A binder for this site on a minor tail protein from an unclassified Caudoviricetes virus faces a mixed chemical problem. The target's strands display aromatic and aliphatic side chains, with acidic and basic groups close beside them. Covering the greasy surface means approaching those charges, which are costly to strip of water unless they find a partner.

The target sequence: MTTLSEIRTALAQTIKEGVDKPLHVYETVEEVANAPCIMIEPFRADYEGAFQRGMHTWEMYVFVLASRAPGSATGQKLLDQMVSGSGPNSVVQILDANPKLGGLHGVDDAACYGMKGYGGSFEWAKVAHVGAILQVRVLIDPDA

The starting binder, a 70-residue minibinder: SELFKKVSKQEFKNLEEFMKFIKSQDPSLDPDSFNEIQKARMAYKAYKTGKREFVEEQLEELEELLKKKQ

Co-folded model of the target and the binder:
Amino acid sequence: MTTLSEIRTALAQTIKEGVDKPLHVYETVEEVANAPCIMIEPFRADYEGAFQRGMHTWEMYVFVLASRAPGSATGQKLLDQMVSGSGPNSVVQILDANPKLGGLHGVDDAACYGMKGYGGSFEWAKVAHVGAILQVRVLIDPDA
Amino acid sequence: SELFKKVSKQEFKNLEEFMKFIKSQDPSLDPDSFNEIQKARMAYKAYKTGKREFVEEQLEELEELLKKKQ
């Protein structure tokens, strides 16, 4: 059965490959050194699957961080693109184009279904960031 | 703190359950705020490690964040 680690890695790689700028991937906030970056955290998982034909449902938060360095608008522009429902660098569009996360076994579908926390200001290691959280649902066939 | 004592008596399956519990104890938690979600996530991950002093520290930082937003 597909593991959380495999889901996290495949989701991050799919987003990273779909974005046309270098995008760093970190597992924890303590590791953040470069922007723009993403971190992926499971928010909930549902193993019952009554309404998904026995699929496990993973609701993932994709934290997107861009730099707010003085005099730079580049990070904000990328953030705006990533959270948009369509267009270049849109994570919604990236996942619509690759809903199997590059062919990871057991993945039935992955889709970005929401966004929250847009424009949140975050400082780590004395570097200011602007962020958003993308909500991604991954359906897993537990029998694959 | 009282929050730490209550968190120590609970089991949480995921970040969602953890955040719902925190909000039940402090309704000012905004489940749509980037900073509050990120800080709650840090506290939740500390909880999962099981290191008591680290859990207390992260919960105090979360409480301070919620207090400051007034």
């Amino acid at each position: 059965m597909t593991t959380l680690s495999e889901i996290r890695t495949a989701l991050a790689q799919t987003i990273k490959e779909g974005v046309d700028k270098p995008l760093h991937v970190y597992e924890t906030v303590e590791e953040v050194a470069n922007a723009p970056c993403i971190m992926i955290e499971p928010f909930r998982a549902d193993y019952e699957g009554a309404f998904q034909r026995g699929m496990h449902t993973w609701e993932m938060y994709v934290f997107v961080l861009a730099s707010r360095a003085p005099g730079s608008a580049t990070g904000q522009k990328l953030l705006d693109q990533m959270v948009s429902g369509s267009g270049p660098n849109s994570v919604v569009q990236i996942l619509d184009a690759n809903p199997k996360l590059g062919g990871l076994h057991g993945v039935d579908d992955a889709a970005c279904y929401g966004m929250k926390g847009y424009g949140g200001s975050f400082e780590w290691a004395k570097v200011a960031h602007v962020g958003a959280i993308l909500q991604v649902r991954v359906l897993i066939d537990p029998d694959a | 703190s009282e929050l730490f004592k209550k968190v120590s008596k609970q089991e949480f399956k995921n970040l969602e359950e953890f955040m719902k519990f925190i909000k039940s104890q402090d309704p000012s938690l905004d489940p749509d705020s980037f900073n509050e979600i990120q800080k709650a996530r840090m506290a939740y991950k500390a909880y999962k490690t099981g290191k008591r002093e680290f859990v207390e520290e992260q919960l105090e930082e979360l409480e301070e964040l919620l207090k400051k937003k007034q």

All structures here are models, and computation, not experiment, decides whether a replacement strengthens, weakens or maintains binding.

At the start, the binder's third helix lays F34, I37 and Q38 around target F63, while binder R41 and K45 pair with target E41. Binder L15 and E16, in the second helix, hydrogen-bond to the backbone of target F43, and the loop carrying binder P31 and D32 meets target K116 and G117.

## Variant 1: L15F+D32H+Q38L

The predicted interface for L15F+D32H+Q38L is likely worse than that of the starting design. Binder F15 reaches target Y61 but loses the backbone hydrogen bond to target F43. Binder H32 keeps its backbone bond to target G117 but gives up the salt bridge with target K116, while L38 touches the same target rings as glutamine did. The lost polar contacts may be responsible, but this variant cannot separate the three replacements.

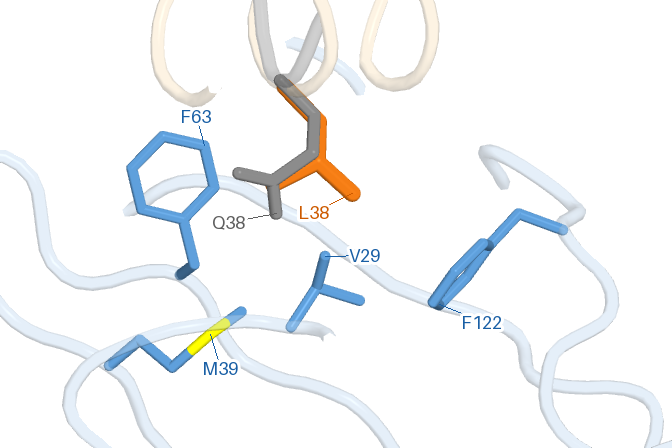
Q38L is shown with the old side chain in gray, the new one in orange, and target V29, M39, F63 and F122 in blue. Only one of the repeated predictions is pictured each time, with dashes for its possible hydrogen bonds; the description keeps to bonds found in a majority of the models.

## Variant 2: P31F

The computed verdict on P31F is a probable large loss in affinity. Binder P31 hydrogen-bonds through its backbone to target K116, whereas the phenylalanine variant has no reliable modelled placement. Proline restricts backbone rotation, so it may hold this loop in a shape that suits the target.

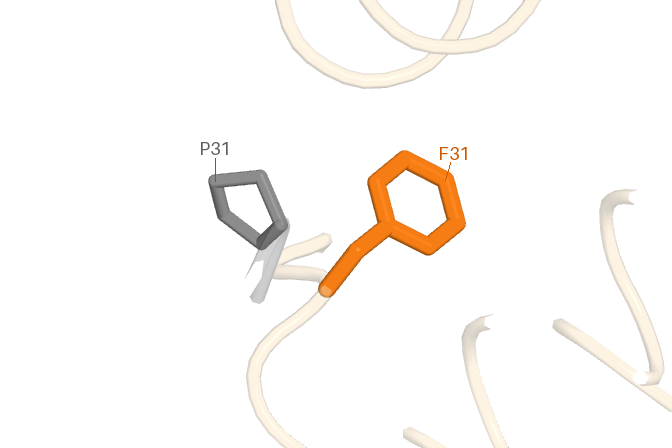
P31F is shown, with no target residue near enough to draw.

## Variant 3: I37V

With I37V, the binder's predicted affinity rises. Valine, one carbon smaller, keeps isoleucine's contacts with target Y61, F63 and I133, and binder K45 now also rests against target E41. The smaller side chain may let the third helix settle more comfortably. I37V is carried forward as the best design so far.

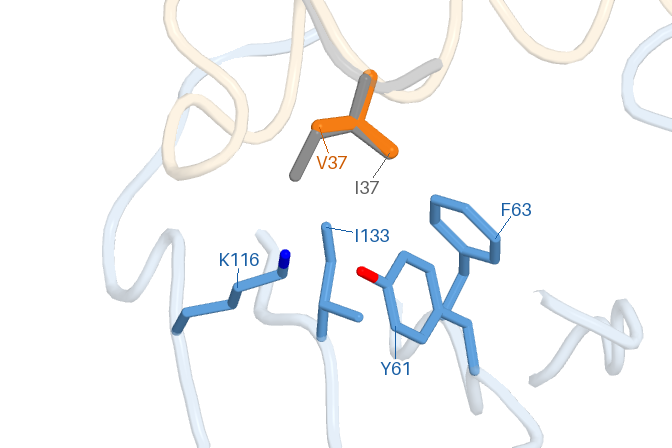
I37V is shown with target Y61, F63, K116 and I133.

## Variant 4: K39F

The modelled interface for K39F is likely worse than that of the best design so far. In the third helix, binder K39 only grazes target F122, and phenylalanine makes fuller contact. Binder K45 also gains target T28, but binder N14 leaves target R44 and binder L15 loses its backbone bond to target F43. A local gain can come with losses across the interface.

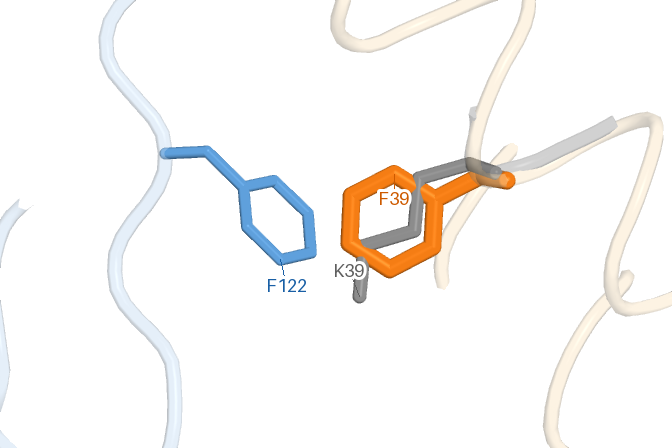
K39F is shown with target F122.

## Variant 5: N14F

The prediction for N14F is a probable steep drop in affinity. Binder N14 lies against target R44, in the loop just before the second helix. With phenylalanine, no dependable complex emerges. Asparagine often caps the start of a helix, so a bulky ring may disturb the neighbouring residues that bond to the target's backbone.

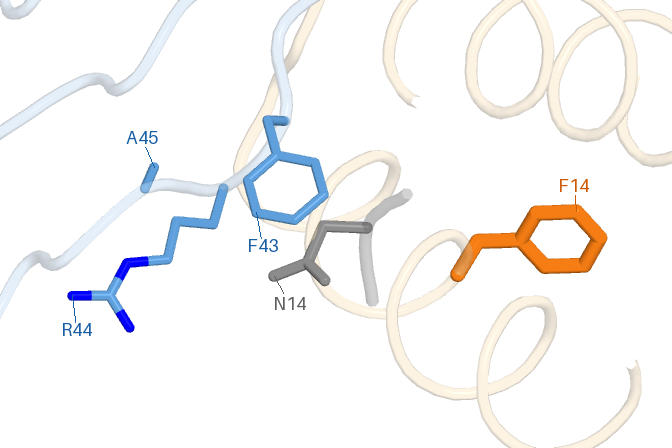
N14F is overlaid on the earlier design's pose, beside target F43, R44 and A45.

## Variant 6: Y44R

With Y44R, expected affinity falls sharply. Binder Y44, in the third helix, only brushes target E41. Arginine might seem a natural partner for that acid, yet the variant's placement becomes uncertain. So faint an original contact does not explain the loss; the tyrosine may support the binder's own fold.

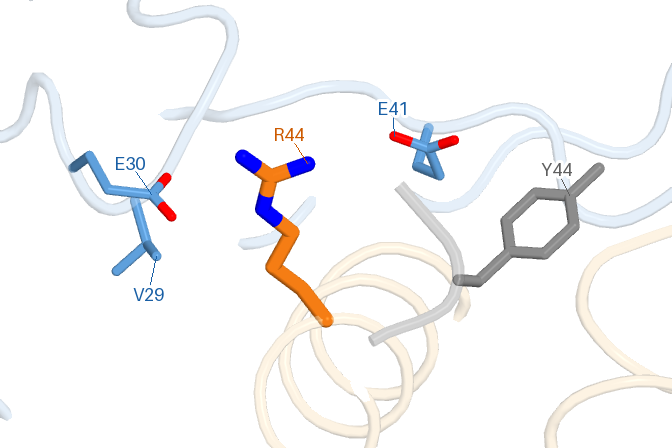
Y44R is overlaid on the earlier design's pose, near target V29, E30 and E41.

## Variant 7: K39Y

The predicted interface for K39Y is likely weaker than that of the best design so far. Like phenylalanine, tyrosine turns a glancing touch on target F122 into real packing, this time with no contacts lost elsewhere. The contacts therefore offer no shared explanation, but both aromatics fare worse than lysine.

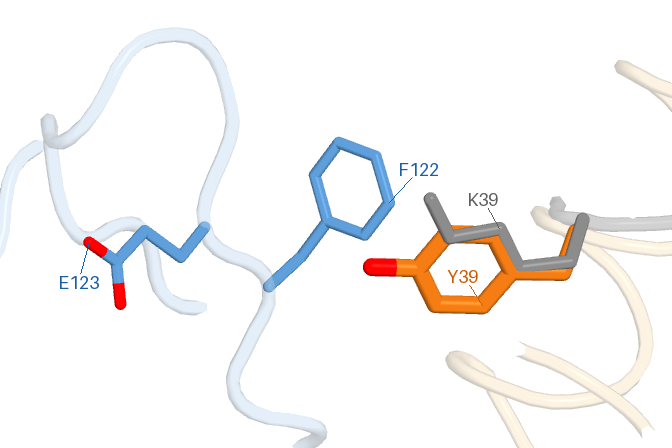
K39Y is shown with target F122 and E123.

## Variant 8: E16R

The computed reading of E16R is a probable major loss in affinity. Binder E16 bonds to the backbone of target F43, lies against both F43 and R44, and forms a salt bridge with R44. Arginine removes that pairing and would bring like charges together, which may be why no convincing bound arrangement is found.

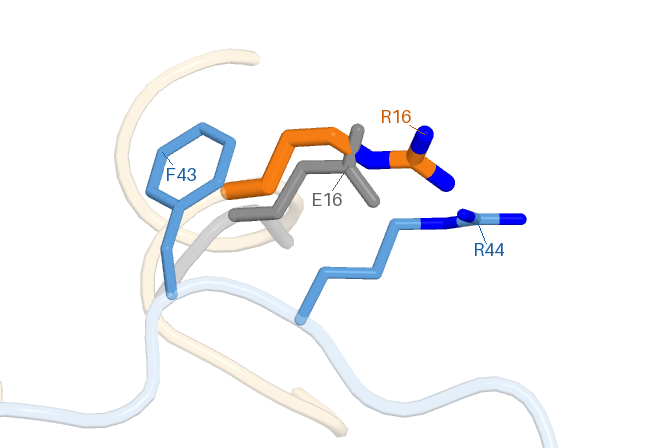
E16R is shown with target F43 and R44.

## Variant 9: L15G

With L15G, modelled affinity drops steeply. Binder L15 meets target F43 through both its side chain and its backbone, but the glycine variant cannot be placed reliably. Glycine removes the packing surface and loosens the backbone, and either could undermine the start of the second helix.

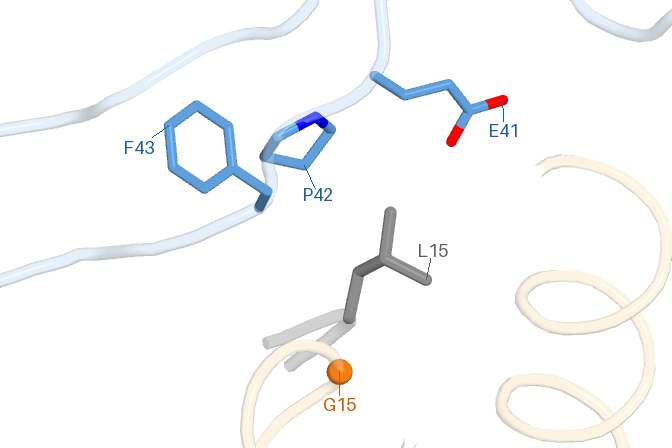
L15G is shown with target E41, P42 and F43.

## Variant 10: Q38L

The modelled interface for Q38L is likely better than that of the best design so far. Binder position 38 still sits against target F63 and F122, but a hydrocarbon now replaces a polar amide, plausibly a better match for two aromatic rings. This points to L15F, D32H or both as the trouble in variant 1, although that design lacked V37. Q38L is kept alongside I37V.

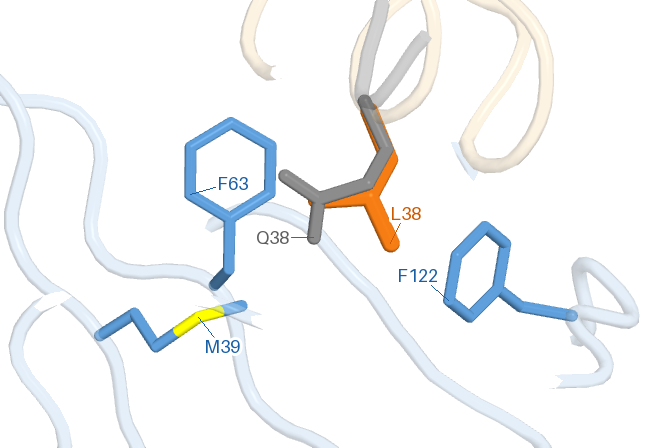
Q38L is shown with target M39, F63 and F122.

## Variant 11: P31A

The forecast for P31A is a probable large loss in affinity. Binder P31's backbone bond to target K116 gives way to an unresolved binding arrangement. Since small alanine fares as poorly as large phenylalanine, the loss of proline's rigidity is a likelier cause than crowding.

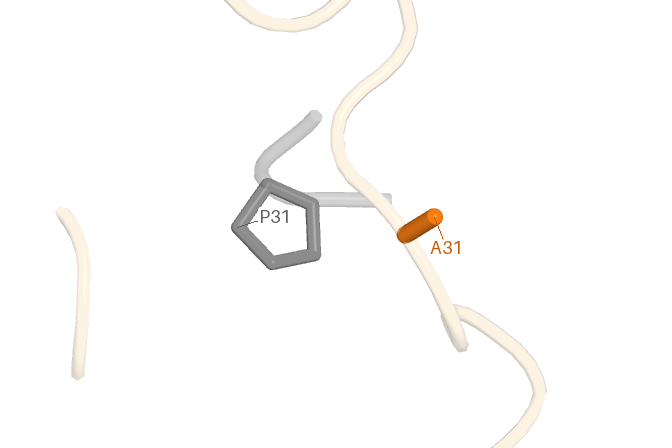
P31A is overlaid on the earlier design's pose, with no target residue near enough to draw.

## Variant 12: E16I

With E16I, predicted affinity falls a long way. Isoleucine could in principle pack on target F43, but it cannot form a salt bridge with target R44, and no trustworthy complex results. A neutral side chain and a positive one both do badly here, suggesting that the binder's acid itself matters.

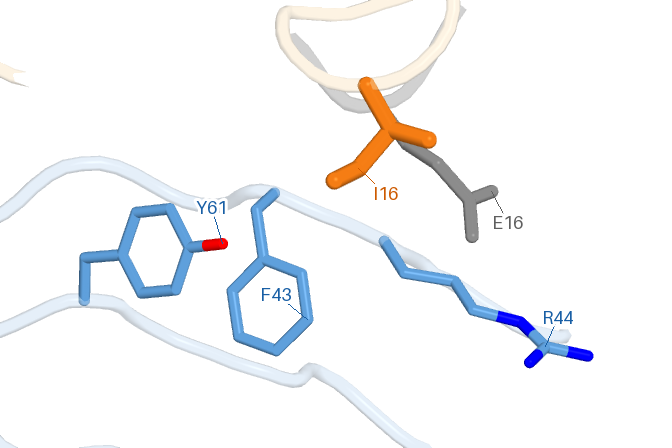
E16I is shown with target F43, R44 and Y61.

## Variant 13: N14P+F34Q+V37I

The computed interface for N14P+F34Q+V37I is likely far worse than that of the best design so far, and its geometry is uncertain. Proline constrains the binder loop beside target R44, and isoleucine undoes the earlier gain. Glutamine replaces a ring that touched target F63, L65, G117, G120, G131, A132 and I133. Losing that ring is a plausible cause, but blame cannot be assigned to one replacement.

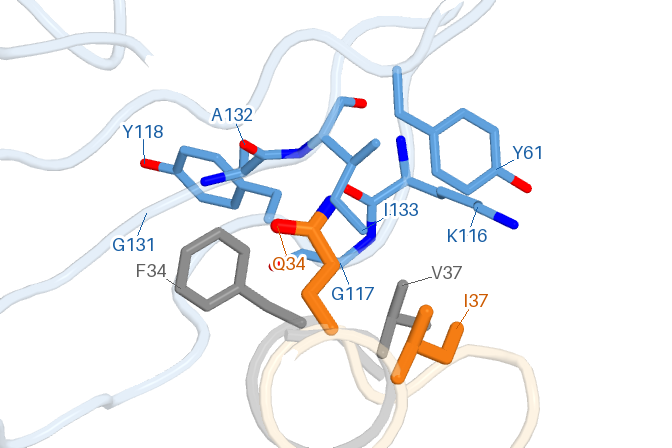
F34Q and V37I are overlaid on the earlier design's pose, near target residues including Y61, G117, G131 and I133.

## Variant 14: M42E+K45R+F54K

The prediction for M42E+K45R+F54K is a probable gain in affinity. Binder E42 keeps methionine's contact with target V29 but loses F122. Binder R45 retains the salt bridge to target E41 and adds one to E27, though it remains near the like charge of target R8. In the fourth helix, binder K54 forms a salt bridge with target E30, which phenylalanine scarcely reached.

Elsewhere, binder N35 gains a hydrogen bond to the backbone of target S121, and binder L38 reaches target V29. Better charge matching along this acidic stretch may explain the gain, though no replacement is tested alone. All three join the best design so far.

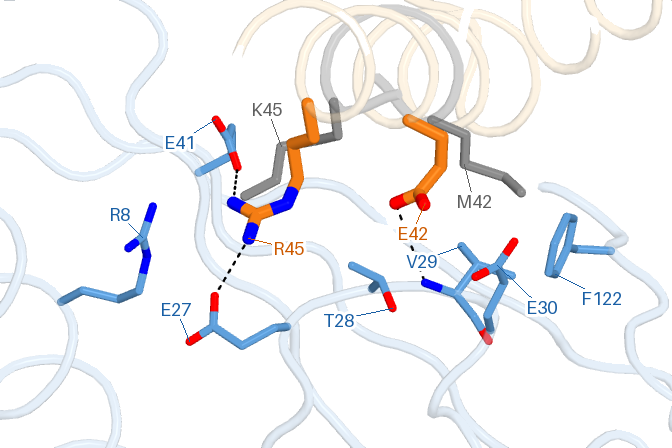
K45R and M42E are shown with target residues including R8, E27, V29, E30 and E41.

## Variant 15: E11K

With E11K, expected affinity stays about where it was. Neither side chain at this binder loop position makes lasting contact with the target, which probably explains why even a charge reversal matters little. It is not retained.

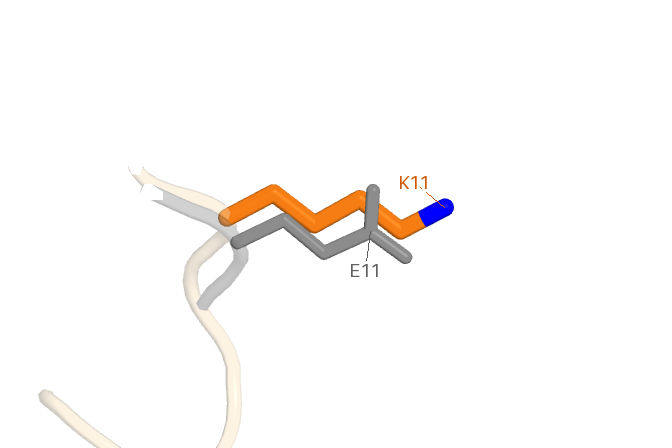
E11K is shown, with no target residue near enough to draw.

## Variant 16: Q25V

The predicted interface for Q25V is likely on a par with that of the best design so far. Neither glutamine nor valine at this position in the binder's second helix engages the target steadily, so the added hydrophobic surface has no evident partner there. Glutamine stays.

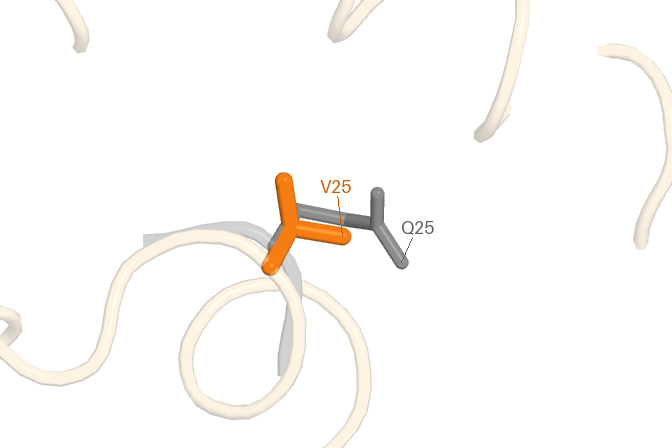
Q25V is shown, with no target residue near enough to draw.

## Variant 17: M19E

The computed verdict on M19E is a probable heavy loss in affinity. Binder M19, in the second helix, lightly touches target F43. Glutamate instead packs against and hydrogen-bonds to target Y61, which binder L15 now also reaches. However, L15 loses its backbone bond to target F43, and binder D32 loses its salt bridge with target K116. The new contacts appear to come at the price of shifting the binder off more valuable ones.

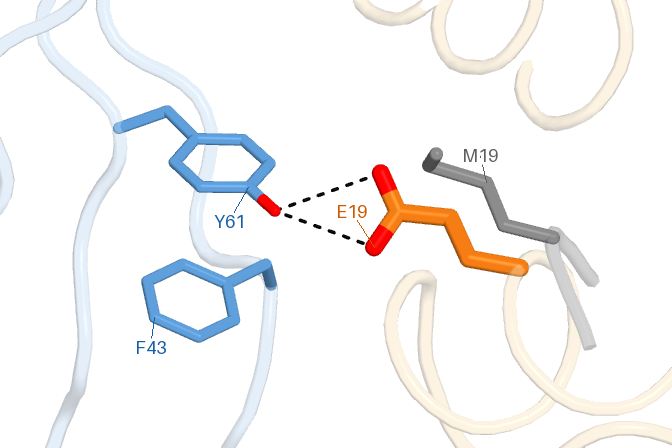
M19E is shown with target F43 and Y61.

## Variant 18: F34H

With F34H, modelled affinity falls sharply. Binder F34 nestles among target F63, L65, I133 and several small residues, while the histidine variant has no reliable bound arrangement. Histidine keeps a flat ring, but one that is smaller and more polar, probably a poor fit for this largely nonpolar patch.

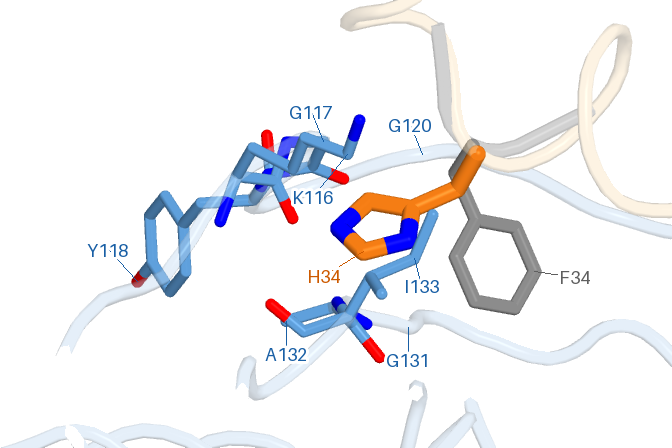
F34H is overlaid on the earlier design's pose, near target residues including G117, G120, G131, A132 and I133.

## What the predictions favor

The best design overall is variant 14, carrying I37V+Q38L+M42E+K45R+F54K. Its interface is modelled with confidence, and it is predicted to bind far better than the starting design.

The final sequence: SELFKKVSKQEFKNLEEFMKFIKSQDPSLDPDSFNEVLKAREAYRAYKTGKREKVEEQLEELEELLKKKQ

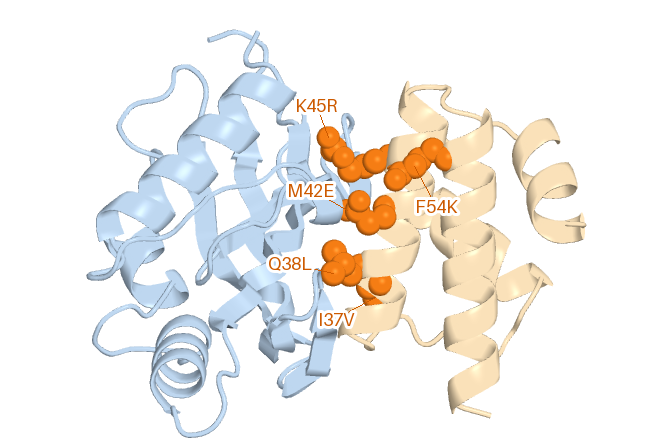
The final complex shows the target in pale blue, the binder in pale orange, and side chains that differ from the start as orange spheres.

At the centre, the predictions favor closely fitted nonpolar side chains around target F63: phenylalanine at binder position 34, valine at 37 and leucine at 38. At the acidic edge, they favor a design in which binder R41, R45 and K48 pair with target E41, R45 also reaches target E27, and K54 meets target E30. Binder E42 belongs to that design, though its own contribution is unknown.

Along target F43 and R44, the models prefer binder N14, L15 and the acidic E16. Beside target K116, they prefer the rigid P31, with D32 supplying a salt bridge. They disfavor polar replacements at binder position 34, aromatics at 39, glutamate at 19 and arginine at 44. Above all, an added contact is no guarantee of better predicted binding, especially when it costs an existing backbone hydrogen bond or salt bridge.